Designing a minibinder against a Tol-Pal system thioesterase

The target is the Tol-Pal system-associated acyl-CoA thioesterase from Gammaproteobacteria.

Target sequence: MKQGEEFSFPLRVYIEDTDAGGIVYYVNYLKFMERARTEYMRVLGYGKDYIFNNDLMFVVRHVAVEYQAPAQLDDELRATAQISDLRGASMTFSQQVCRGDEVLARGDVRIACVDRNTVKPRRMPRDMVARLSGGE

Starting binder sequence: GEERRRRAKAAADRIASRIARKYGLSEPERIQAKLYAFYLLSGKADLDRFRARLRSIKNEEERRAYEDLAEAVERYLEENQ

Structure prediction before any mutation:
Amino acid sequence: MKQGEEFSFPLRVYIEDTDAGGIVYYVNYLKFMERARTEYMRVLGYGKDYIFNNDLMFVVRHVAVEYQAPAQLDDELRATAQISDLRGASMTFSQQVCRGDEVLARGDVRIACVDRNTVKPRRMPRDMVARLSGGE
Amino acid sequence: GEERRRRAKAAADRIASRIARKYGLSEPERIQAKLYAFYLLSGKADLDRFRARLRSIKNEEERRAYEDLAEAVERYLEENQ
């Protein structure tokens, strides 16, 4: 895979993200990572309209997350996304949730491309694969 | 410093593991307990205020687990400062 710039999506921890003790409930780190992936794809031109017009659907097949330190209410965070493996019908994201330079969680997320109508595996459009591969 | 922070992370993991065994916590629950233990050990939270918040937890076994966690954190802090 060609080197691409690591995408970073800023966010703030709101009360709804926390549990009674005042830190982010662990599941919500997955939500932050998902938002980063969505915005990464949108910035590259692969938002809702592209996905629907090409009958695409992206489904999470595997998620592995290491939780290293907590975020708390009102923290300003960054959720990052970078493709670590790219195939014809799948891609893997390497992601972090950070507060400044401190990494709070690391994730590896494998995404499958499927046909929106049949829900069967489907190759990504060639232009998308080329763009995600660094313009090859 | 960083050495103190690294020791606190290790202690948080040990505390959360012990609490998880005692109360039969699932892995997600153990992870959340670990994050809380580190939160308290890092000095970013007031232990007394944390304990006061626990009174609002309706599930008694969950409340007891976090009370024991707070006590373990307190003992660690007393023994290490």

All structures and effects on binding described here come from computation rather than measurement.

The first step is F38→R/K44→R. Binder F38, in helix 2, rests against target A69 and P70, while binder K44, in a loop, lies near the like-charged target R99. Predicted affinity is essentially unchanged, and the starting design remains the running best. R38 contacts target Q68 and hydrogen bonds to its backbone; R44 touches target R99, with the charges still mismatched. The design seems to trade one set of contacts for another of similar worth.

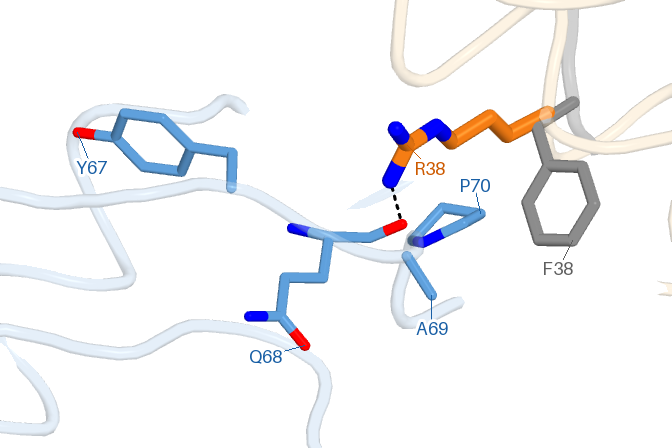
F38→R beside target Y67, Q68, A69 and P70, with the old side chain gray, the new one orange and target residues blue. The close-ups each come from a single predicted structure, whose polar contacts are dashed; the discussion ignores those that don't recur across predictions.

Next comes Y66→F in helix 4, where the binder's tyrosine has no stable contact with the target. Predicted affinity increases greatly, making this the running best. F66 lies against target G21, and the binder shifts: its L35 reaches target Y26 and its Y39 reaches target Q68 and A69, while its I31 and K34 leave target Y67. Removing the hydroxyl probably lets the ring settle against the glycine without burying a polar group.

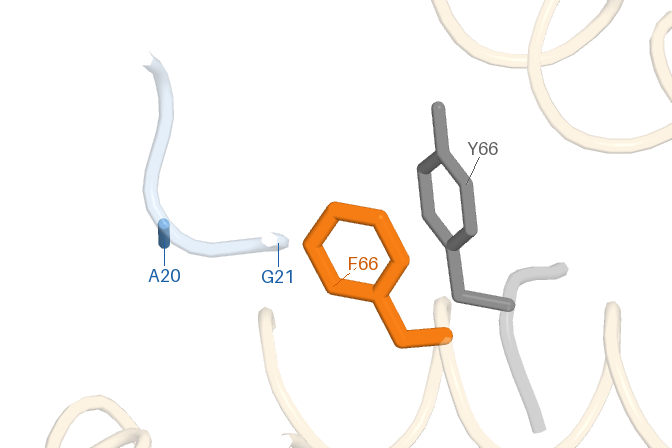
Y66→F with target A20 and G21.

The mutation E78→L replaces a helix 4 glutamate that does not engage the target. The calculation strongly disfavors it, and it is dropped. Leucine makes no lasting contact either, but the binder moves, losing the contacts of its L35 with target Y26, its Y39 with target Q68 and its Y36 with the target G22 backbone. Local contacts do not explain why it moves.

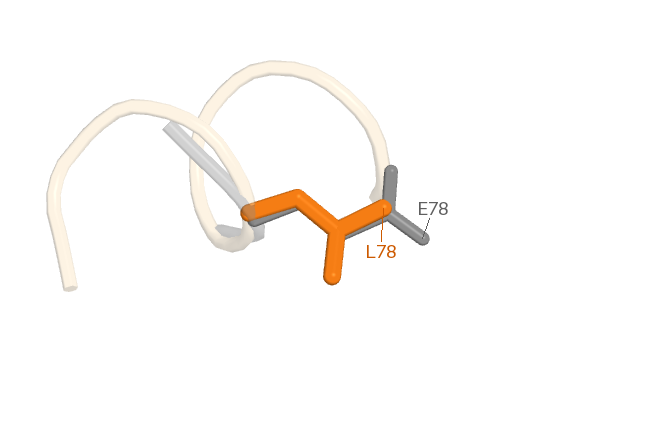
E78→L, with the old binder laid onto the new pose and no target residue close enough to draw.

In helix 2, P28→G removes a proline that sits against target Y26. This variant is expected to be a weaker binder and is set aside. Glycine only grazes Y26, and the binder shifts, giving up the same contacts as in the previous step. Its I31 and K34 return to target Y67, and its R5 pairs with target E102. The proline may help hold this sequence in the better orientation.

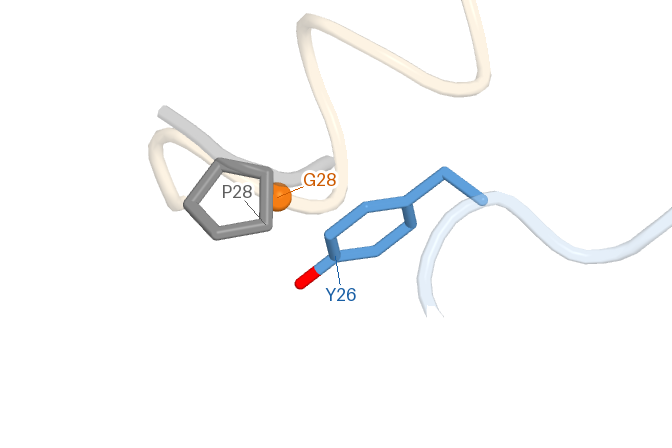
P28→G near target Y26, with the old binder laid onto the new pose.

The following step, P28→G/K34→A, again takes the proline away from target Y26 and also shortens a helix 2 lysine that has no lasting target contact in the running best. Predicted affinity is higher, and both mutations are carried forward with Y66→F. The G28 backbone hydrogen bonds to target Y25, while A34 has no partner. Since glycine alone is disfavored, K34→A makes the difference in this background. Perhaps losing the lysine discourages the alternative orientation, in which it bonds to the backbone of target Y67.

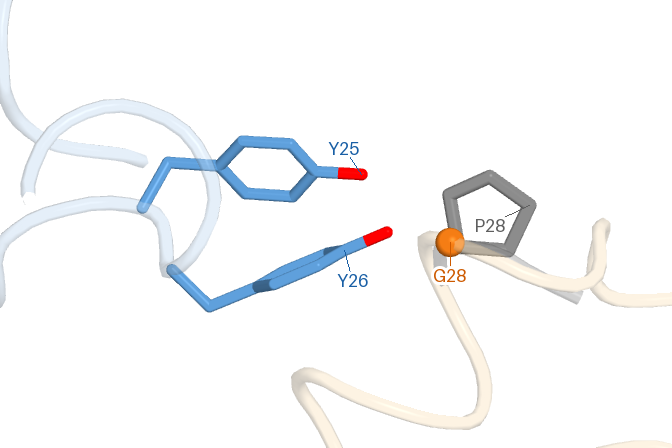
P28→G with target Y25 and Y26.

Now consider K44→N/I57→Y/F66→Q. The binder's loop residues K44 and I57 touch target A69 and A20, respectively, and its F66 covers target G21. Predicted affinity decreases sharply, so the running best stands. Y57 keeps the contact with A20 and adds packing and a backbone hydrogen bond at target G21, but N44 and Q66 both disengage. Losing the phenylalanine is a plausible cause, given its earlier benefit, though the mutations cannot be separated.

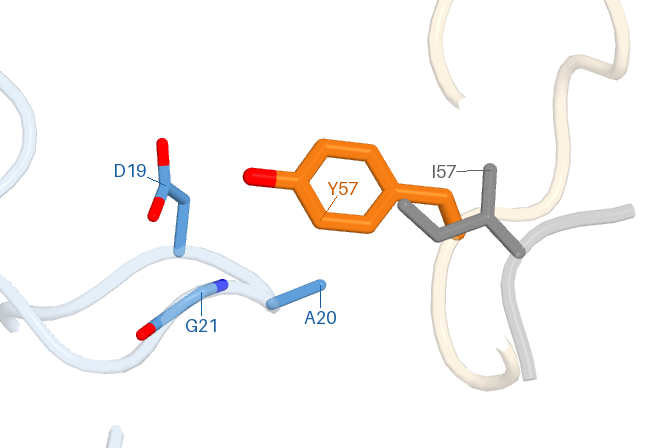
I57→Y beside target D19, A20 and G21, with the old binder laid onto the new pose.

Y36→H/R53→S/A72→S alters helices 2, 3 and 4. Binder Y36 nestles against target D19, G21 and I23, hydrogen bonding to D19 and to the backbone of G21, G22 and I23. Binder R53 leans on target G21 and G22, and binder A72 is outside the interface. The result is expected to be a much weaker binder and is discarded. H36 keeps the packing and the bond to D19 but loses the backbone bonds, S53 scarcely reaches the target, and the binder shifts. Histidine is probably too short to stand in for the tyrosine hydroxyl, although losing the arginine may also matter.

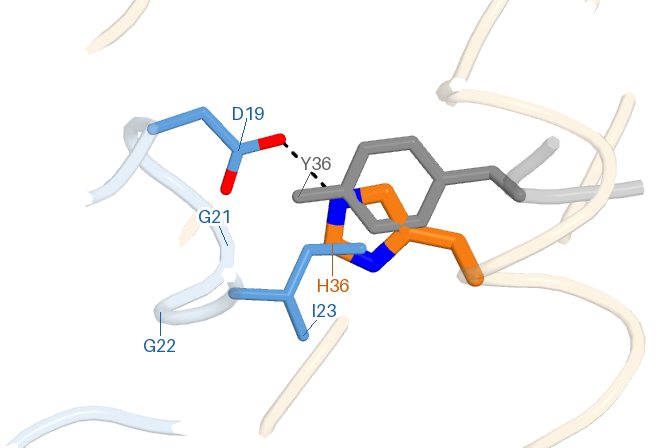
Y36→H with target D19, G21, G22 and I23.

The next step is E29→D/Q32→F/E62→M. Binder Q32, in helix 2, lies against target Y25 and hydrogen bonds to target D19 and the backbone of V24 and Y26. Binder E29 and E62 only brush target Y25 and A20, respectively. This combination is strongly disfavored by the calculation and is not kept. The binder cannot be placed reliably, so no new contacts can be described. A likely cause is that phenylalanine cannot supply the glutamine's hydrogen bonds.

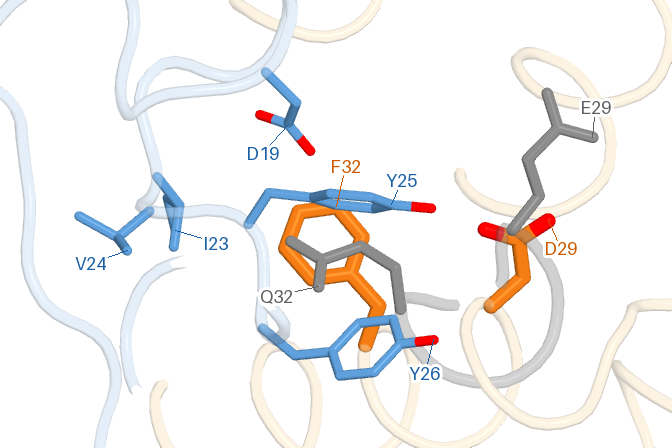
Q32→F and E29→D with target D19, I23, V24, Y25 and Y26.

In helix 1, K9→R replaces a lysine with no regular partner on the target. Predicted affinity stays about level, and the running best is unchanged. R9 forms a salt bridge with target E66, but binder R5 loses its own bridge to that residue. One arginine appears simply to take over from another.

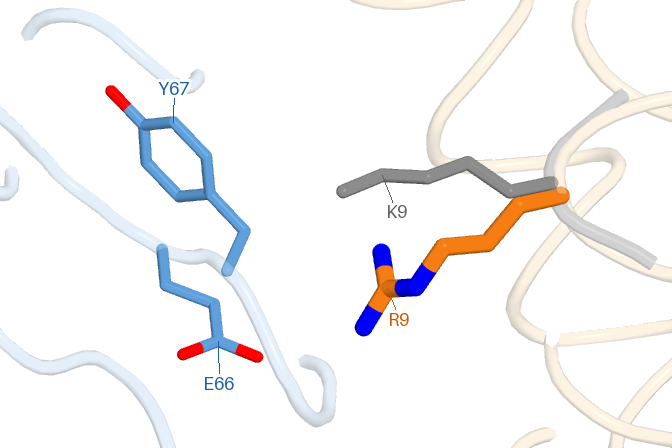
K9→R beside target E66 and Y67.

K9→R/A45→L/L54→V combines that mutation with changes in a loop and in helix 3. None of the old residues contacts the target consistently. The variant is expected to be a stronger binder and becomes the running best. R9 again takes over the bridge to target E66 and now also bonds to the target Y67 backbone. L45 fits against target I23 and P70, while V54 stays out of the interface. Because K9→R alone changes little, the leucine's new nonpolar contact is the likeliest explanation, but its contribution is not isolated.

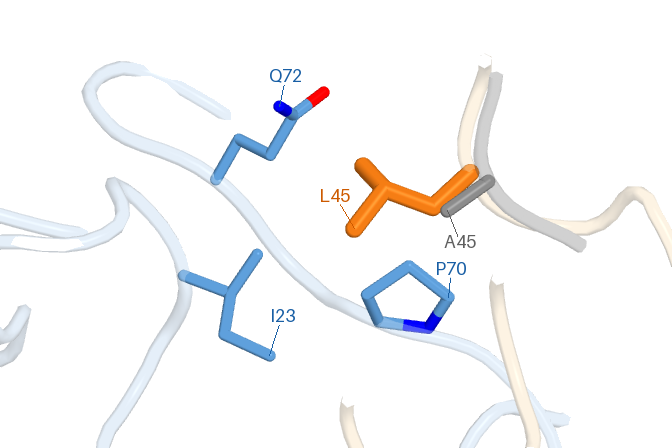
A45→L with target I23, P70 and Q72.

R49→K changes a helix 3 arginine that lies outside the interface. The calculation shows no clear preference, so the arginine stays. Lysine also finds no target partner, and keeping the positive charge presumably leaves its surroundings much as they are.

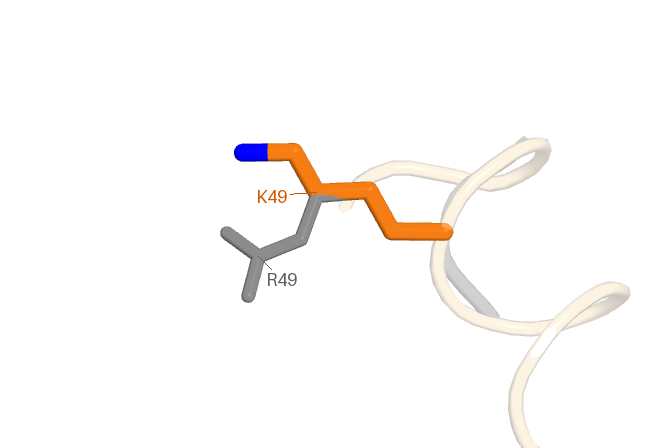
R49→K, with no target residue near enough to draw.

With E62→Q, a helix 4 residue that just skims target A20 loses its charge. Predicted affinity is about the same, and the mutation is not adopted. Glutamine makes the same marginal contact, suggesting that charge matters little at this edge.

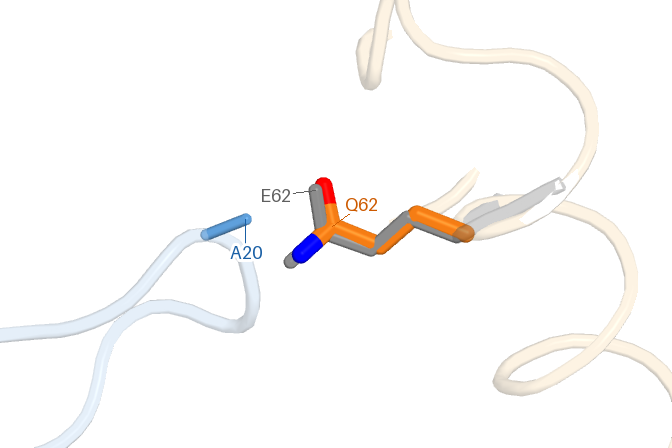
E62→Q next to target A20.

E27→D/E71→D/V73→A shortens one binder side chain in helix 2 and two in helix 4, none in sustained contact with the target. The variant is expected to bind about as well as the running best, which is retained. The new residues also stay clear of the target, which probably explains why they are tolerated.

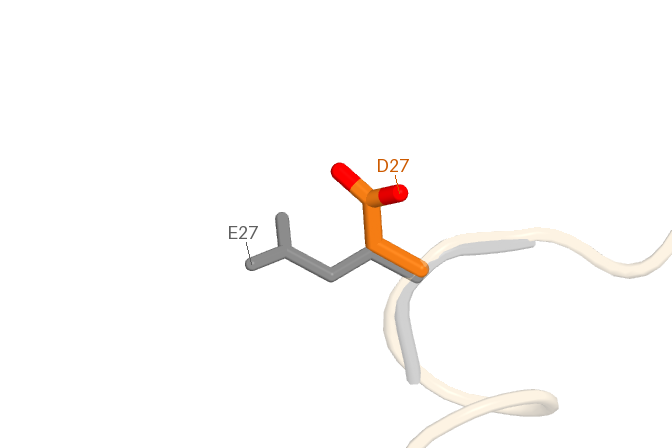
E27→D, with no target residue within drawing range.

Another step makes Q32→N/Y39→F/R64→K. Binder Q32 bonds to target D19 and the backbone of V24 and Y26. Binder Y39, also in helix 2, spans target I23, Q68, A69 and P70, while R64 in helix 4 has no target partner. Predicted affinity is lower, and the set is dropped. F39 preserves the ring's contacts and adds target Y67, and K64 remains uninvolved. N32 still bonds to D19 but loses the backbone bonds, so the shorter reach of its amide is the most likely cost.

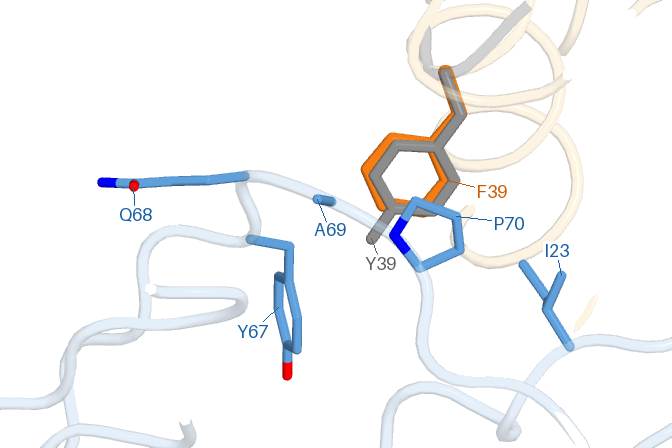
Y39→F among target I23, Y67, Q68, A69 and P70.

Q32→W changes only the glutamine that links target D19 to the backbone of target V24 and Y26. Predicted affinity decreases greatly, and glutamine is retained. Tryptophan bonds to D19 and spreads over target I23 through Y26, yet makes none of the glutamine's backbone bonds. Neighboring binder Y36 also loses its bonds to the target backbone. The bulky ring apparently disrupts a polar network that extra packing cannot replace.

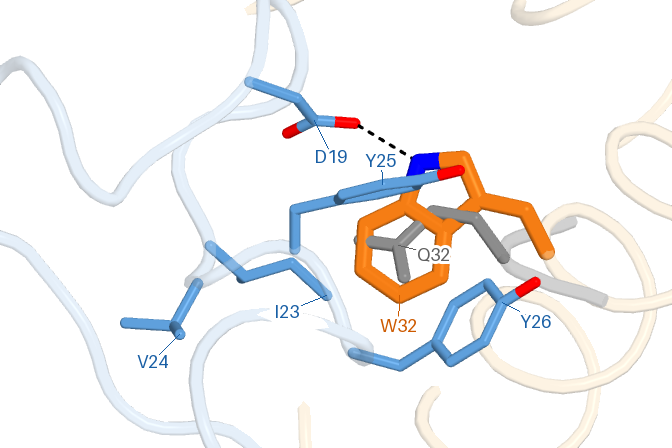
Q32→W with target D19, I23, V24, Y25 and Y26.

L35→M/Y36→F alters adjacent residues in helix 2. Binder L35 touches target Y26 and Y67, and binder Y36 bonds to target D19 and the backbone from G21 to I23. Predicted affinity is much lower, so neither mutation is kept. M35 and F36 retain the same packing partners, but F36 loses all the tyrosine's hydrogen bonds. This points to the missing hydroxyl, though methionine may contribute. Compare binder position 66, where the same substitution is favored and the hydroxyl has no bond to the target to lose.

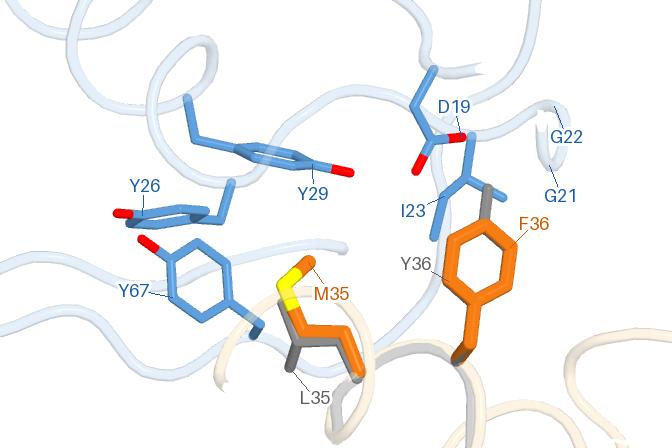
Y36→F and L35→M with target D19, G21, G22, I23, Y26, Y29 and Y67.

In E29→A/L45→F/I57→F, binder E29 starts in faint contact with target Y25, while the binder's loop residues sit against target I23 and P70 (L45) and A20 (I57). The calculation disfavors this variant, and it is not adopted. A29 remains marginal, F45 adds target Q72 and F57 adds target G21. However, binder F66 loses G21, and binder Y36 loses its bond to the target I23 backbone. The larger rings may crowd out better contacts.

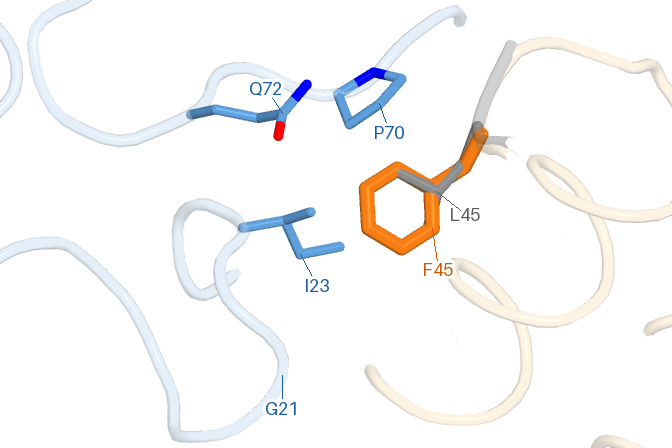
L45→F beside target G21, I23, P70 and Q72.

The best design overall carries K9→R/P28→G/K34→A/A45→L/L54→V/Y66→F. Its interface is predicted with confidence, and it is expected to be a much stronger binder than the starting design.

Final binder sequence: GEERRRRARAAADRIASRIARKYGLSEGERIQAALYAFYLLSGKLDLDRFRARVRSIKNEEERRAFEDLAEAVERYLEENQ

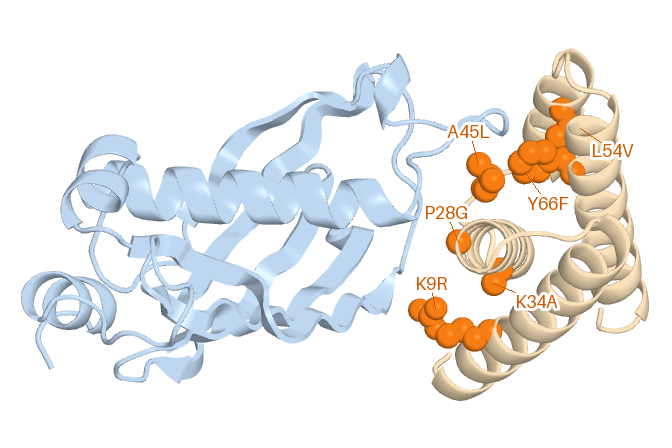
The final complex, with the target pale blue, the binder pale orange and side chains that differ from the start shown as orange spheres.

Against this target, the predictions favor a binder whose helix 2 hydrogen bonds to target D19 and to the backbone between target G21 and Y26. That calls for glutamine at binder position 32 and tyrosine at 36, and every variant replacing either is disfavored. Around this polar center, the best design packs L35 against target Y26 and Y67, I31 against target Y26, and Y39 against target I23 and Q68 through P70. Its R53 and I57 flank target A20 and G21.

Phenylalanine at binder position 66, against target G21, gives the clearest predicted gain. Leucine at 45, on target I23 and P70, and arginine at 9, beside target E66, are favored within a group that includes valine at 54. Glycine at 28 is favored only together with alanine at 34.

The predictions argue against trading hydrogen bonds to the target backbone for bulkier packing and, less conclusively, against aromatic rings at binder positions 45 and 57. Conservative mutations outside the interface mostly change little, but E78→L warns that a residue with no target contact can still matter greatly to predicted affinity.